Client: The target is a DUF4869 domain-containing protein from Panagrellus redivivus: MAFVPTDLTKSASTPFKLLDSAFPVLRNFLDIMPMTSLFFLRQESNTVKSMSRFRGKIVYSLSIVTDTVEPWDDRYELYSNVIQRPYNVTPCCLLEVHMGPDICPKAVLSKMNEQSYTRLDVGGDYDWKQVVSFLHAGISNGVRLYDDMDLPETDMEEFFKILASYKFKE

My starting nanobody, numbered sequentially along the chain like the target, is: QVQLQESGGGLVQPGGSLRLSCAASGFLSSFDHMIWYRQAPGEEREFVAFILLSFGSTNYADSVKGRFTISRDNGKNTLYLQMNSLKPEDTAVYFCVATDKKGNDSWGQGTQVTVSS

Predicted structure:
């Protein structure tokens, strides 16, 4: 659910700049607003977009691919390019990572302001511990694991116990 | 830098239809999302329609829901806005905006839509 502030310009008995009088309330909402809600609200309100710039850049999805392969479509960004950017970009909904030996999950997470993605897709050359590194309590739209995950039989119980501790929606 | 160019605006009678186009200098699949906005003289810019380019999901302002449809040409560089059942209050300059995967916006120059009666 997105919250959109009511226009307060008509509430004053004396003329004044209503935006200035409402600014602390609006700023507080923008400070605590979930990234998904903020993403959509920014699209509907230039005022919100401008006033919420302190929350950083937000995209719907971030798709990262190992430098060891050629990207197969334009939505993917090379890992090296993501890590070398001088700014963070927070995916509010989908994080997709096509893993290779060069990718460090902690480094990927360091390039976003918070873990707010509700869906996680992981593929390529990866193990179960790397998947666990990307998990967080806010995942509500599922986890998709493609290609063969390195999951030794002796680790299966631990992995599935960790997954069971999260409340995923299919 | 990606360039966006809107077209298809014009003068139309109430109840009529127009289709706006937004041509990008590159493939649409390179963007995170695209938006149609509109702005009438003396008013703030208003959200009209939104599309997630990797997924095709769409969203609309309540004022245009059921009348406007955002779409794209598969594998091409053009976004569309089909506007049906046009009303005088739809009169505005319509802009397309694209946000890339790095969170950077590119704006078109706009196309005028006038619904007169």
């Amino acid at each position: 659910m997105a919250f959109v502030p009511t226009d307060l310009t008509k509430s004053a008995s004396t003329p004044f700049k209503l935006l200035d009088s409402a600014f602390p309330v609006l700023r507080n909402f923008l400070d605590i607003m979930p990234m998904t809600s903020l993403f959509f609200l920014r699209q509907e309100s230039n005022t919100v977009k401008s006033m919420s710039r302190f929350r950083g850049k937000i995209v719907y999805s971030l798709s990262i691919v190992t430098d060891t392969v050629e990207p197969w479509d334009d939505r993917y960004e090379l890992y090296s390019n993501v890590i070398q950017r001088p700014y963070n970009v927070t995916p509010c909904c989908l994080l997709e990572v096509h893993m290779g030996p060069d990718i460090c999950p902690k480094a990927v997470l360091s390039k976003m302001n918070e873990q707010s993605y509700t869906r996680l897709d992981v593929g390529g050359d990866y193990d179960w511990k790397q998947v666990v590194s990307f998990l967080h309590a806010g995942i509500s739209n599922g986890v998709r694991l493609y290609d063969d995950m390195d999951l030794p039989e002796t680790d299966m119980e631990e992995f599935f116990k960790i997954l069971a501790s999260y409340k995923f929606k299919e | 830098q990606v360039q966006l160019q809107e077209s298809g605006g014009g003068l139309v009678q109430p109840g009529g239809s127009l289709r706006l186009s937004c041509a990008a200098s590159g493939f649409l699949s390179s963007f995170d999302h695209m938006i149609w906005y509109r702005q009438a003289p003396g008013e703030e810019r208003e959200f009209v329609a939104f599309i997630l380019l990797s997924f095709g999901s769409t969203n609309y302002a309540d004022s245009v829901k059921g009348r406007f449809t955002i779409s794209r040409d598969n594998g091409k560089n053009t976004l569309y806005l089909q506007m049906n059942s046009l009303k005088p209050e739809d009169t505005a300059v319509y802009f397309c905006v694209a946000t890339d995967k790095k969170g950077n916006d590119s704006w078109g120059q706009g196309t005028q839509v006038t619904v007169s009666s």

Consultant: The structures here are computed, so every effect on binding is a prediction rather than a measurement.

Client: With threonine in place of Asp32 and glycine in place of Asp105, does the binder become less sticky toward the target?

Consultant: Yes, it is predicted to be far less sticky. Asp32, in CDR1, rests against the target's Val59 and Tyr60 and hydrogen-bonds to the backbone of Tyr60 and Ser61. Asp105, in CDR3, forms a salt bridge with the target's Lys49. The variant cannot be placed reliably, and this pairing cannot apportion the blame. The starting design remains the template, the best so far, on which each variant is built.

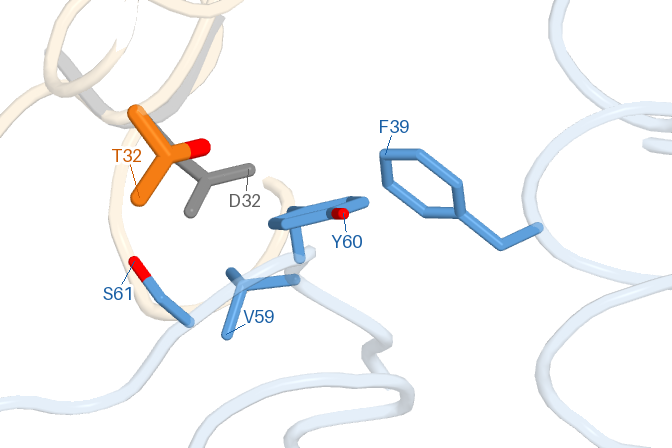
Threonine in place of Asp32, overlaid on the template's pose near the target's Val59, Tyr60 and Ser61, with the old side chain gray, the new one orange and target residues blue. Only one of the repeated predictions is pictured each time, with dashes for its possible hydrogen bonds; a bond that most other predictions lack is treated as absent in the text.

Client: So if I introduce only asparagine in place of Asp105, does binding go down?

Consultant: Yes, predicted binding drops steeply, and no dependable bound arrangement emerges. Asparagine keeps roughly the shape of aspartate but lacks its charge. That suggests the salt bridge to the target's Lys49 is what matters here.

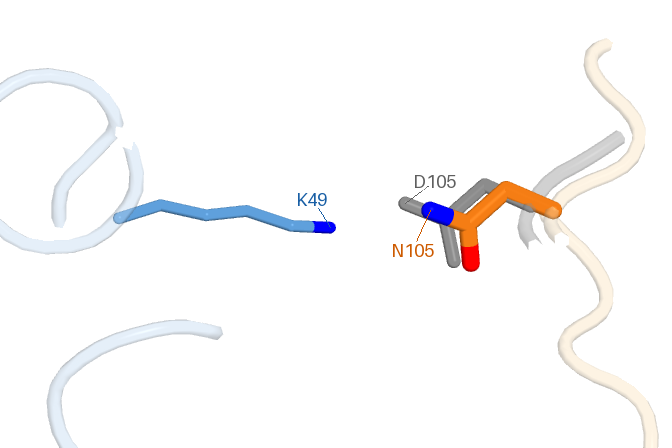
Asparagine in place of Asp105, overlaid on the template's pose beside the target's Lys49.

Client: Is the variant with serine in place of Asp32 a stronger or weaker binder than the template?

Consultant: Much weaker in the prediction, with its position on the target uncertain. Serine can hydrogen-bond, but it is shorter and neutral. It probably cannot reproduce aspartate's hold on the backbone of the target's Tyr60 and Ser61.

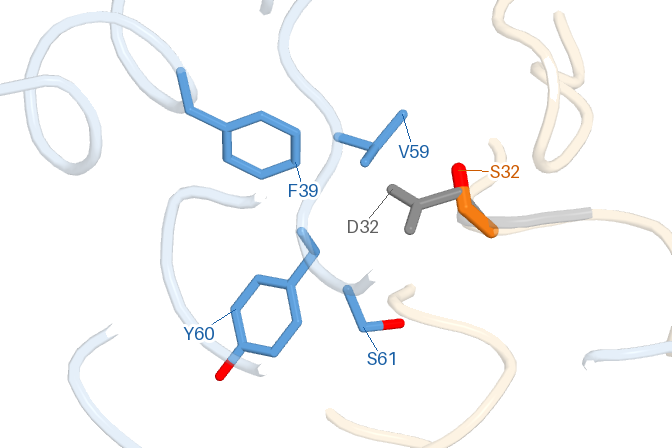
Serine in place of Asp32, overlaid on the template's pose near the target's Val59, Tyr60 and Ser61.

Client: Does aspartate in place of Phe50 make this a better or a worse binder?

Consultant: A far worse binder, as modelled. Phe50, in CDR2, lies against Phe39, Phe40 and Gln43 on a target helix. The variant has no trustworthy placement, plausibly because it removes a large nonpolar surface and brings a charge, costly to strip of water, up against aromatic rings.

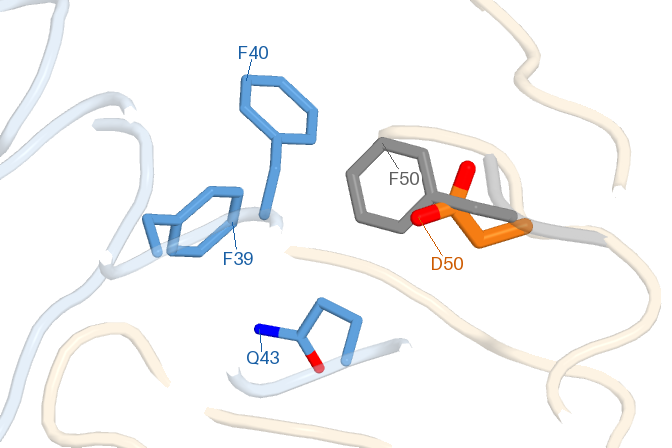
Aspartate in place of Phe50, overlaid on the template's pose beside the target's Phe39, Phe40 and Gln43.

Client: With phenylalanine in place of Lys101, does the binder become less sticky?

Consultant: No, it is predicted to become stickier. Both side chains at this CDR3 position touch the target's Arg75. Lysine puts one positive charge near another, whereas an aromatic ring can lie favorably against arginine's flat, charged end, which may explain the gain. Phe101 joins the template.

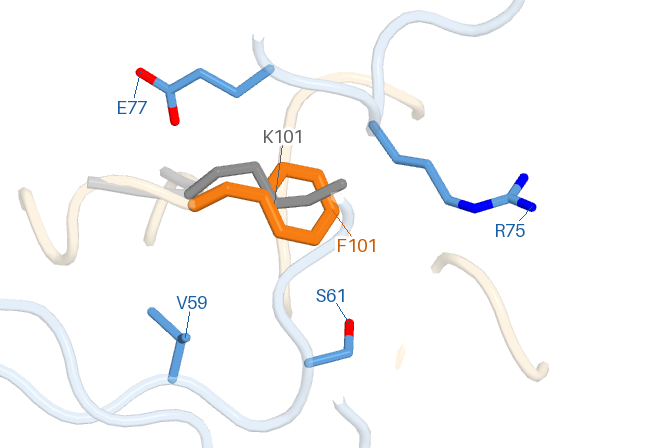
Phenylalanine in place of Lys101, with the target's Val59, Ser61, Arg75 and Glu77.

Client: If I introduce isoleucine in place of Asp32, does binding go down?

Consultant: Yes, computed binding falls sharply, and the binder finds no convincing position. Isoleucine might seem suited to the target's Val59 and Tyr60, but its side chain cannot hydrogen-bond to the backbone there. Nonpolar contact apparently cannot replace those bonds.

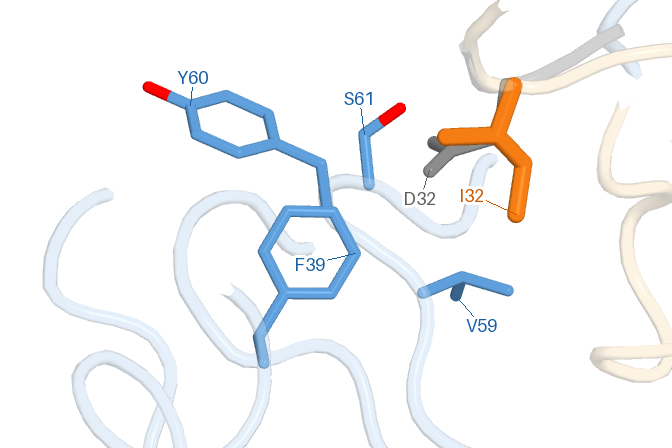
Isoleucine in place of Asp32, overlaid on the template's pose near the target's Val59, Tyr60 and Ser61.

Client: Is the variant with aspartate in place of Gly103 stronger or weaker than the template?

Consultant: It is expected to be much weaker. Gly103, in CDR3, only grazes the target's Lys57 and Val59. A nearby lysine might seem to invite an acid, but the modelled complex becomes unreliable. There may be too little room for the side chain, or the loop may be unable to keep its shape.

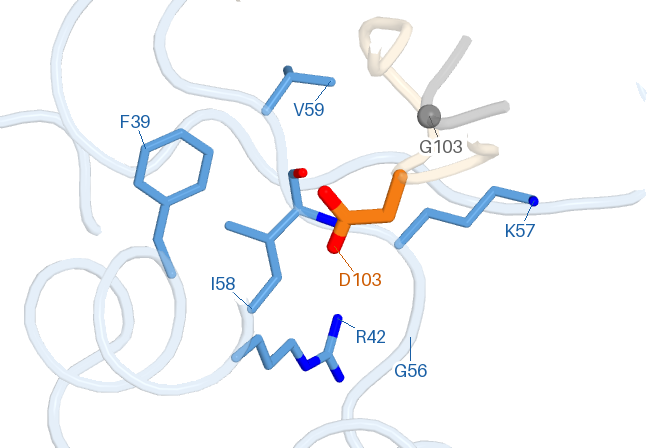
Aspartate in place of Gly103, overlaid on the template's pose near the target's Arg42, Lys57 and Val59.

Client: Does tyrosine in place of Gly103 make a better or a worse binder?

Consultant: A much worse one by prediction, again without a credible bound position. Tyrosine and aspartate differ greatly in chemistry, so their shared result suggests that space is limited beside the target's Lys57 and Val59.

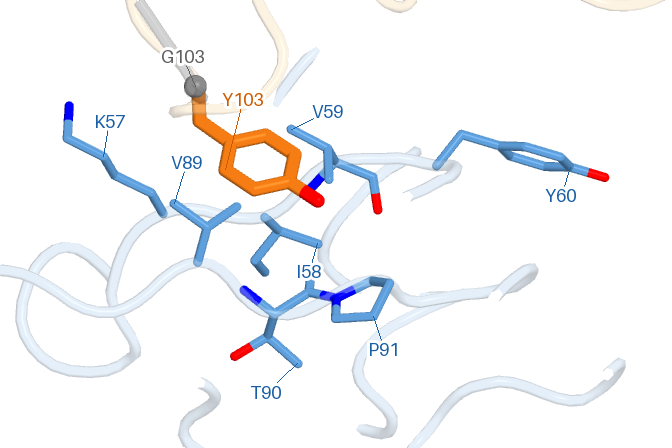
Tyrosine in place of Gly103, overlaid on the template's pose near the target's Lys57, Val59 and Tyr60.

Client: With asparagine in place of His33 and isoleucine in place of Asp100, does the binder become less sticky?

Consultant: Yes, far less sticky in the model. His33, in CDR1, leans on the target's Phe39, while Asp100, in CDR3, just brushes the target's Val59. How the variant would sit is unresolved. Losing the histidine ring or disturbing CDR3 could each contribute, but the two changes cannot be separated.

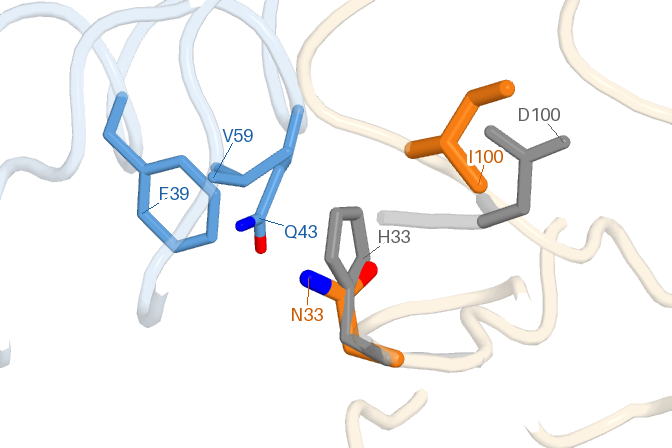
Asparagine in place of His33 and isoleucine in place of Asp100, overlaid on the template's pose with the target's Phe39, Gln43 and Val59.

Client: So if I introduce asparagine in place of Ser54, does binding go down?

Consultant: No, predicted binding goes up. This CDR2 position makes only glancing contact with the target's Arg75, both before and after, so the contacts do not explain the gain. Asn54 is carried forward alongside Phe101.

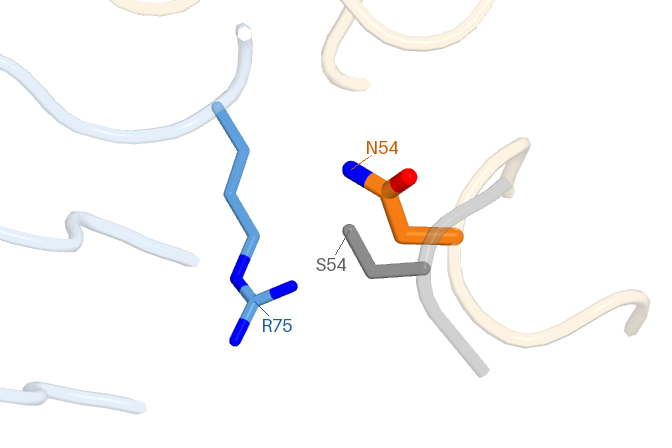
Asparagine in place of Ser54, beside the target's Arg75.

Client: Is the variant with alanine in place of Gly103 stronger or weaker than the template?

Consultant: Neither, it is predicted to be about on par. Alanine makes fuller contact with the target's Lys57 than glycine does, and the binder's Lys102 now touches the target's Glu77. However, the binder's Asn104 loses its hydrogen bond to Lys57. These effects may cancel, and a methyl group seems to fit where larger groups do not. The template keeps glycine.

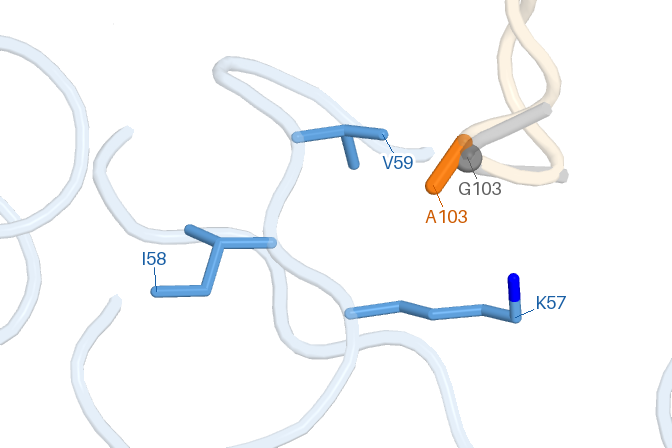
Alanine in place of Gly103, with the target's Lys57, Ile58 and Val59.

Client: Does methionine in place of Asp32 make a better or a worse binder?

Consultant: A far worse binder in the prediction, with no well-defined placement. Even a flexible nonpolar side chain does not substitute here. Together with serine and isoleucine, this points to a need for aspartate's particular hydrogen bonding to the backbone of the target's Tyr60 and Ser61.

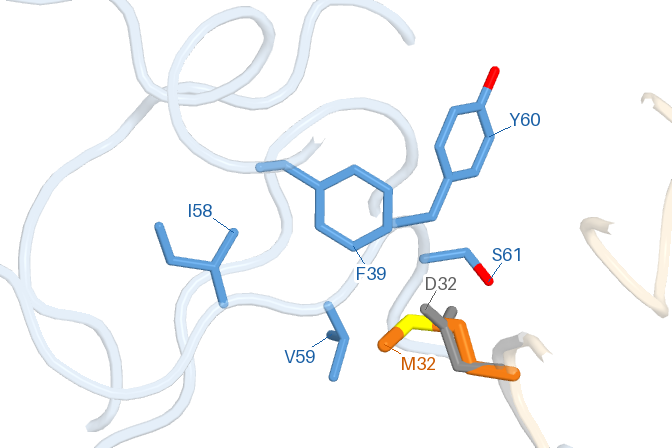
Methionine in place of Asp32, overlaid on the template's pose near the target's Val59, Tyr60 and Ser61.

Client: With arginine in place of Phe27 and glycine in place of Ser29, does the binder become less sticky?

Consultant: No, it is expected to be stickier. In CDR1, Phe27 only skims the target's Asp74, whereas Arg27 lies against it and forms a salt bridge. Gly29 gives up serine's hydrogen bond to Asp74 and merely brushes the target's Asp74 and Arg75. The binder's Asp32 also gains a further hydrogen bond to the target's Ser61. The charge pairing is a plausible reason, but neither change can take the credit alone. Both enter the template.

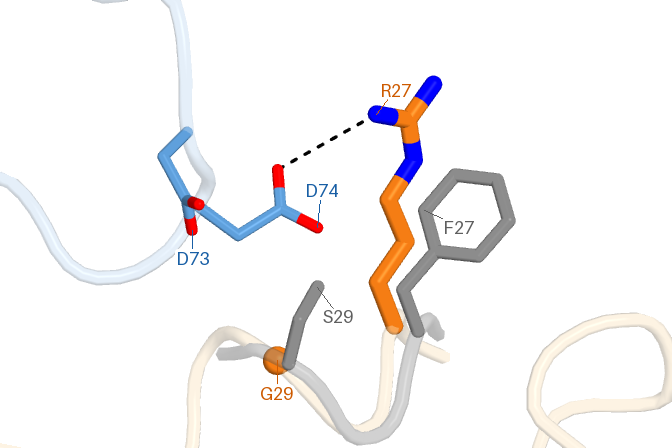
Arginine in place of Phe27 and glycine in place of Ser29, with the target's Asp73 and Asp74.

Client: If I introduce methionine in place of Leu52, does binding go down?

Consultant: Yes, modelled binding drops a long way. Leu52, in CDR2, sits against the target's Tyr60, and methionine does too, so the contacts do not account for the loss. Leucine's branched, less flexible shape may simply fit better.

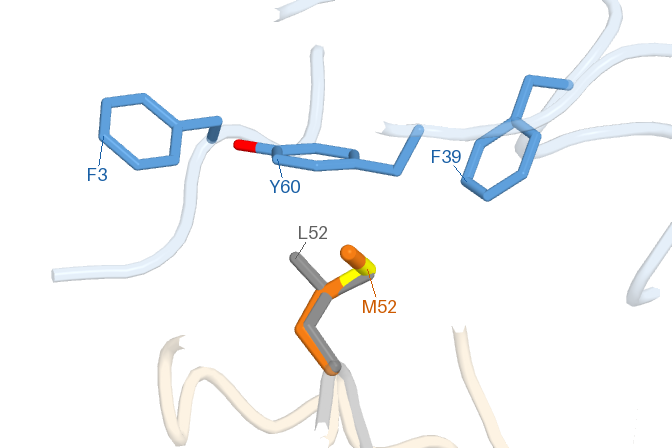
Methionine in place of Leu52, with the target's Phe3, Phe39 and Tyr60.

Client: Is the variant with methionine in place of Phe101 stronger or weaker than the template?

Consultant: Weaker, according to the prediction. Methionine still touches the target's Arg75 and also reaches its Glu77. But the binder's Lys102 loses the salt bridge it has with Glu77 in the template, and Asp32 loses its extra hydrogen bond to the target's Ser61. The ring may both suit Arg75 and help position the surrounding residues.

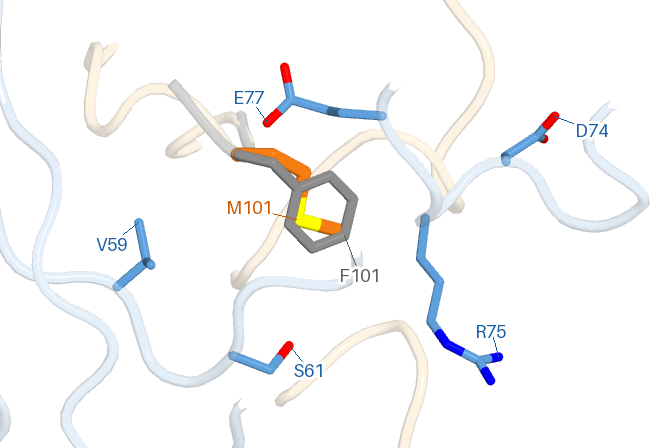
Methionine in place of Phe101, with the target's Ser61, Arg75 and Glu77.

Client: Do isoleucine in place of Phe50 and asparagine in place of Phe101 make a better or a worse binder?

Consultant: A worse binder, as computed. Ile50 keeps contact with the target's Phe39 but loses Phe40 and Gln43. Asn101 hydrogen-bonds to the backbone of the target's Arg75 instead of resting against that residue. The binder's Asn54 gains a hydrogen bond to the target's Ser61, while its Phe55 loses touch with that serine. The new bonds apparently do not offset the lost aromatic surface, though each change's share is unknown.

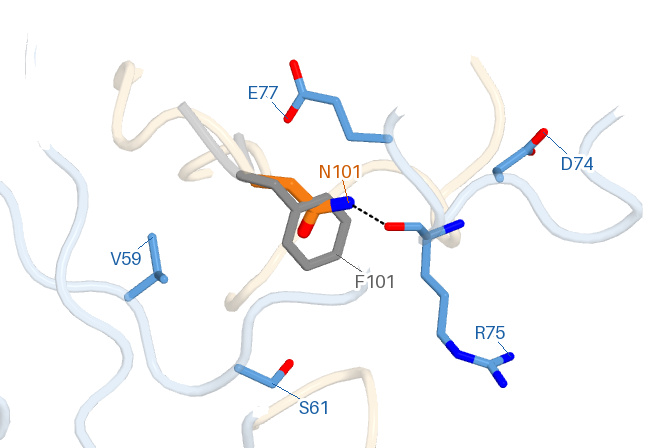
Asparagine in place of Phe101, with the target's Ser61, Arg75 and Glu77.

Client: With leucine in place of Phe101, does the binder become less sticky?

Consultant: Yes, it is predicted to be less sticky. Like methionine, leucine touches the target's Arg75 and Glu77, while the binder loses the salt bridge from Lys102 to Glu77 and the extra hydrogen bond from Asp32 to Ser61. The repeated pattern suggests that this position benefits from an aromatic ring, beyond just being nonpolar.

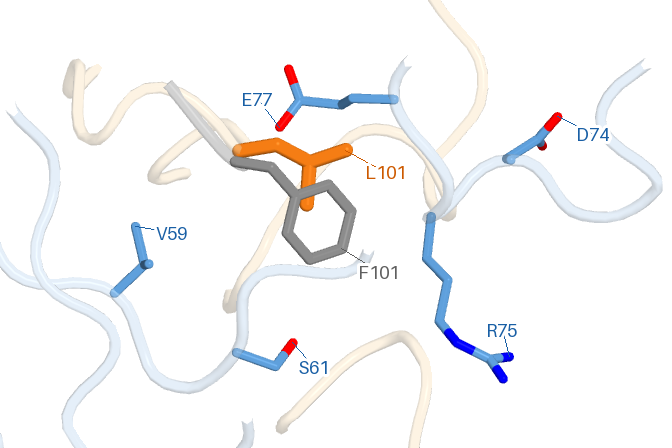
Leucine in place of Phe101, with the target's Ser61, Arg75 and Glu77.

Client: So if I introduce phenylalanine in place of Arg27 and lysine in place of Phe101, does binding go down?

Consultant: Yes, predicted binding drops heavily. Both changes restore starting residues. Phe27 touches the target's Asp74 but cannot form the salt bridge. Lys101 contacts the target's Arg75 and Glu77 and hydrogen-bonds to the backbone of Asp74. The binder's His33 gains a hydrogen bond to the target's Gln43, but Lys102 loses its salt bridge and Asp32 its extra bond to Ser61. This fits with both Arg27 and Phe101 helping, though it isolates neither.

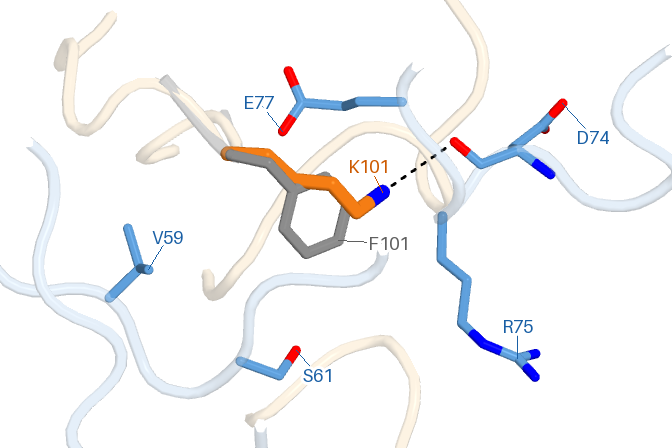
Lysine in place of Phe101, with the target's Asp74, Arg75 and Glu77.

Client: Which design comes out best overall?

Consultant: The template carrying Arg27, Gly29, Asn54 and Phe101. It is predicted to bind far better than the starting design, and its interface is modelled with confidence: QVQLQESGGGLVQPGGSLRLSCAASGRLGSFDHMIWYRQAPGEEREFVAFILLNFGSTNYADSVKGRFTISRDNGKNTLYLQMNSLKPEDTAVYFCVATDFKGNDSWGQGTQVTVSS

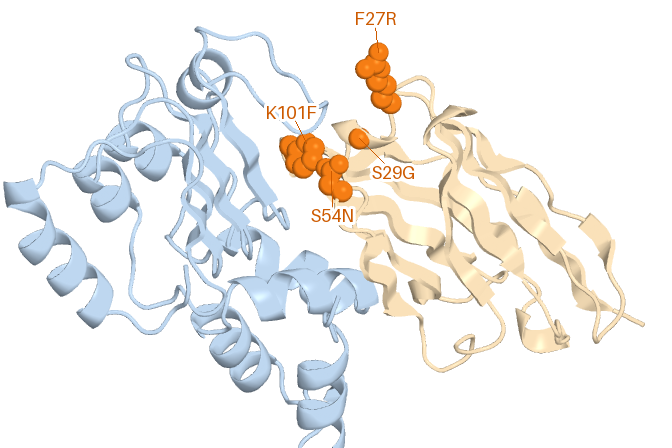
The whole final complex, with the target pale blue, the binder pale orange and the side chains that differ from the start as orange spheres.

Client: What does this target want from a binder?

Consultant: The predictions favor aspartate at binder position 32, against the backbone of the target's Tyr60 and Ser61, and a negative charge at 105, facing its Lys49. They favor phenylalanine at 50 on the target's Phe39 and Phe40, leucine at 52 on its Tyr60, and an aromatic ring at 101 beside its Arg75. Arginine at 27, facing the target's Asp74, is favored in combination with glycine at 29. Asparagine is preferred to serine at 54, for unclear reasons.

The modelled interface also includes the binder's His33 and Phe55, its Lys102 and Asn104, and framework residues along the target's Gln43, Glu44 and Asn46, though none of these is changed alone. The predictions argue against replacing Asp32 or Asp105, putting an acid at 50, using methionine at 52, giving up the ring at 101, or placing a side chain larger than alanine's at 103.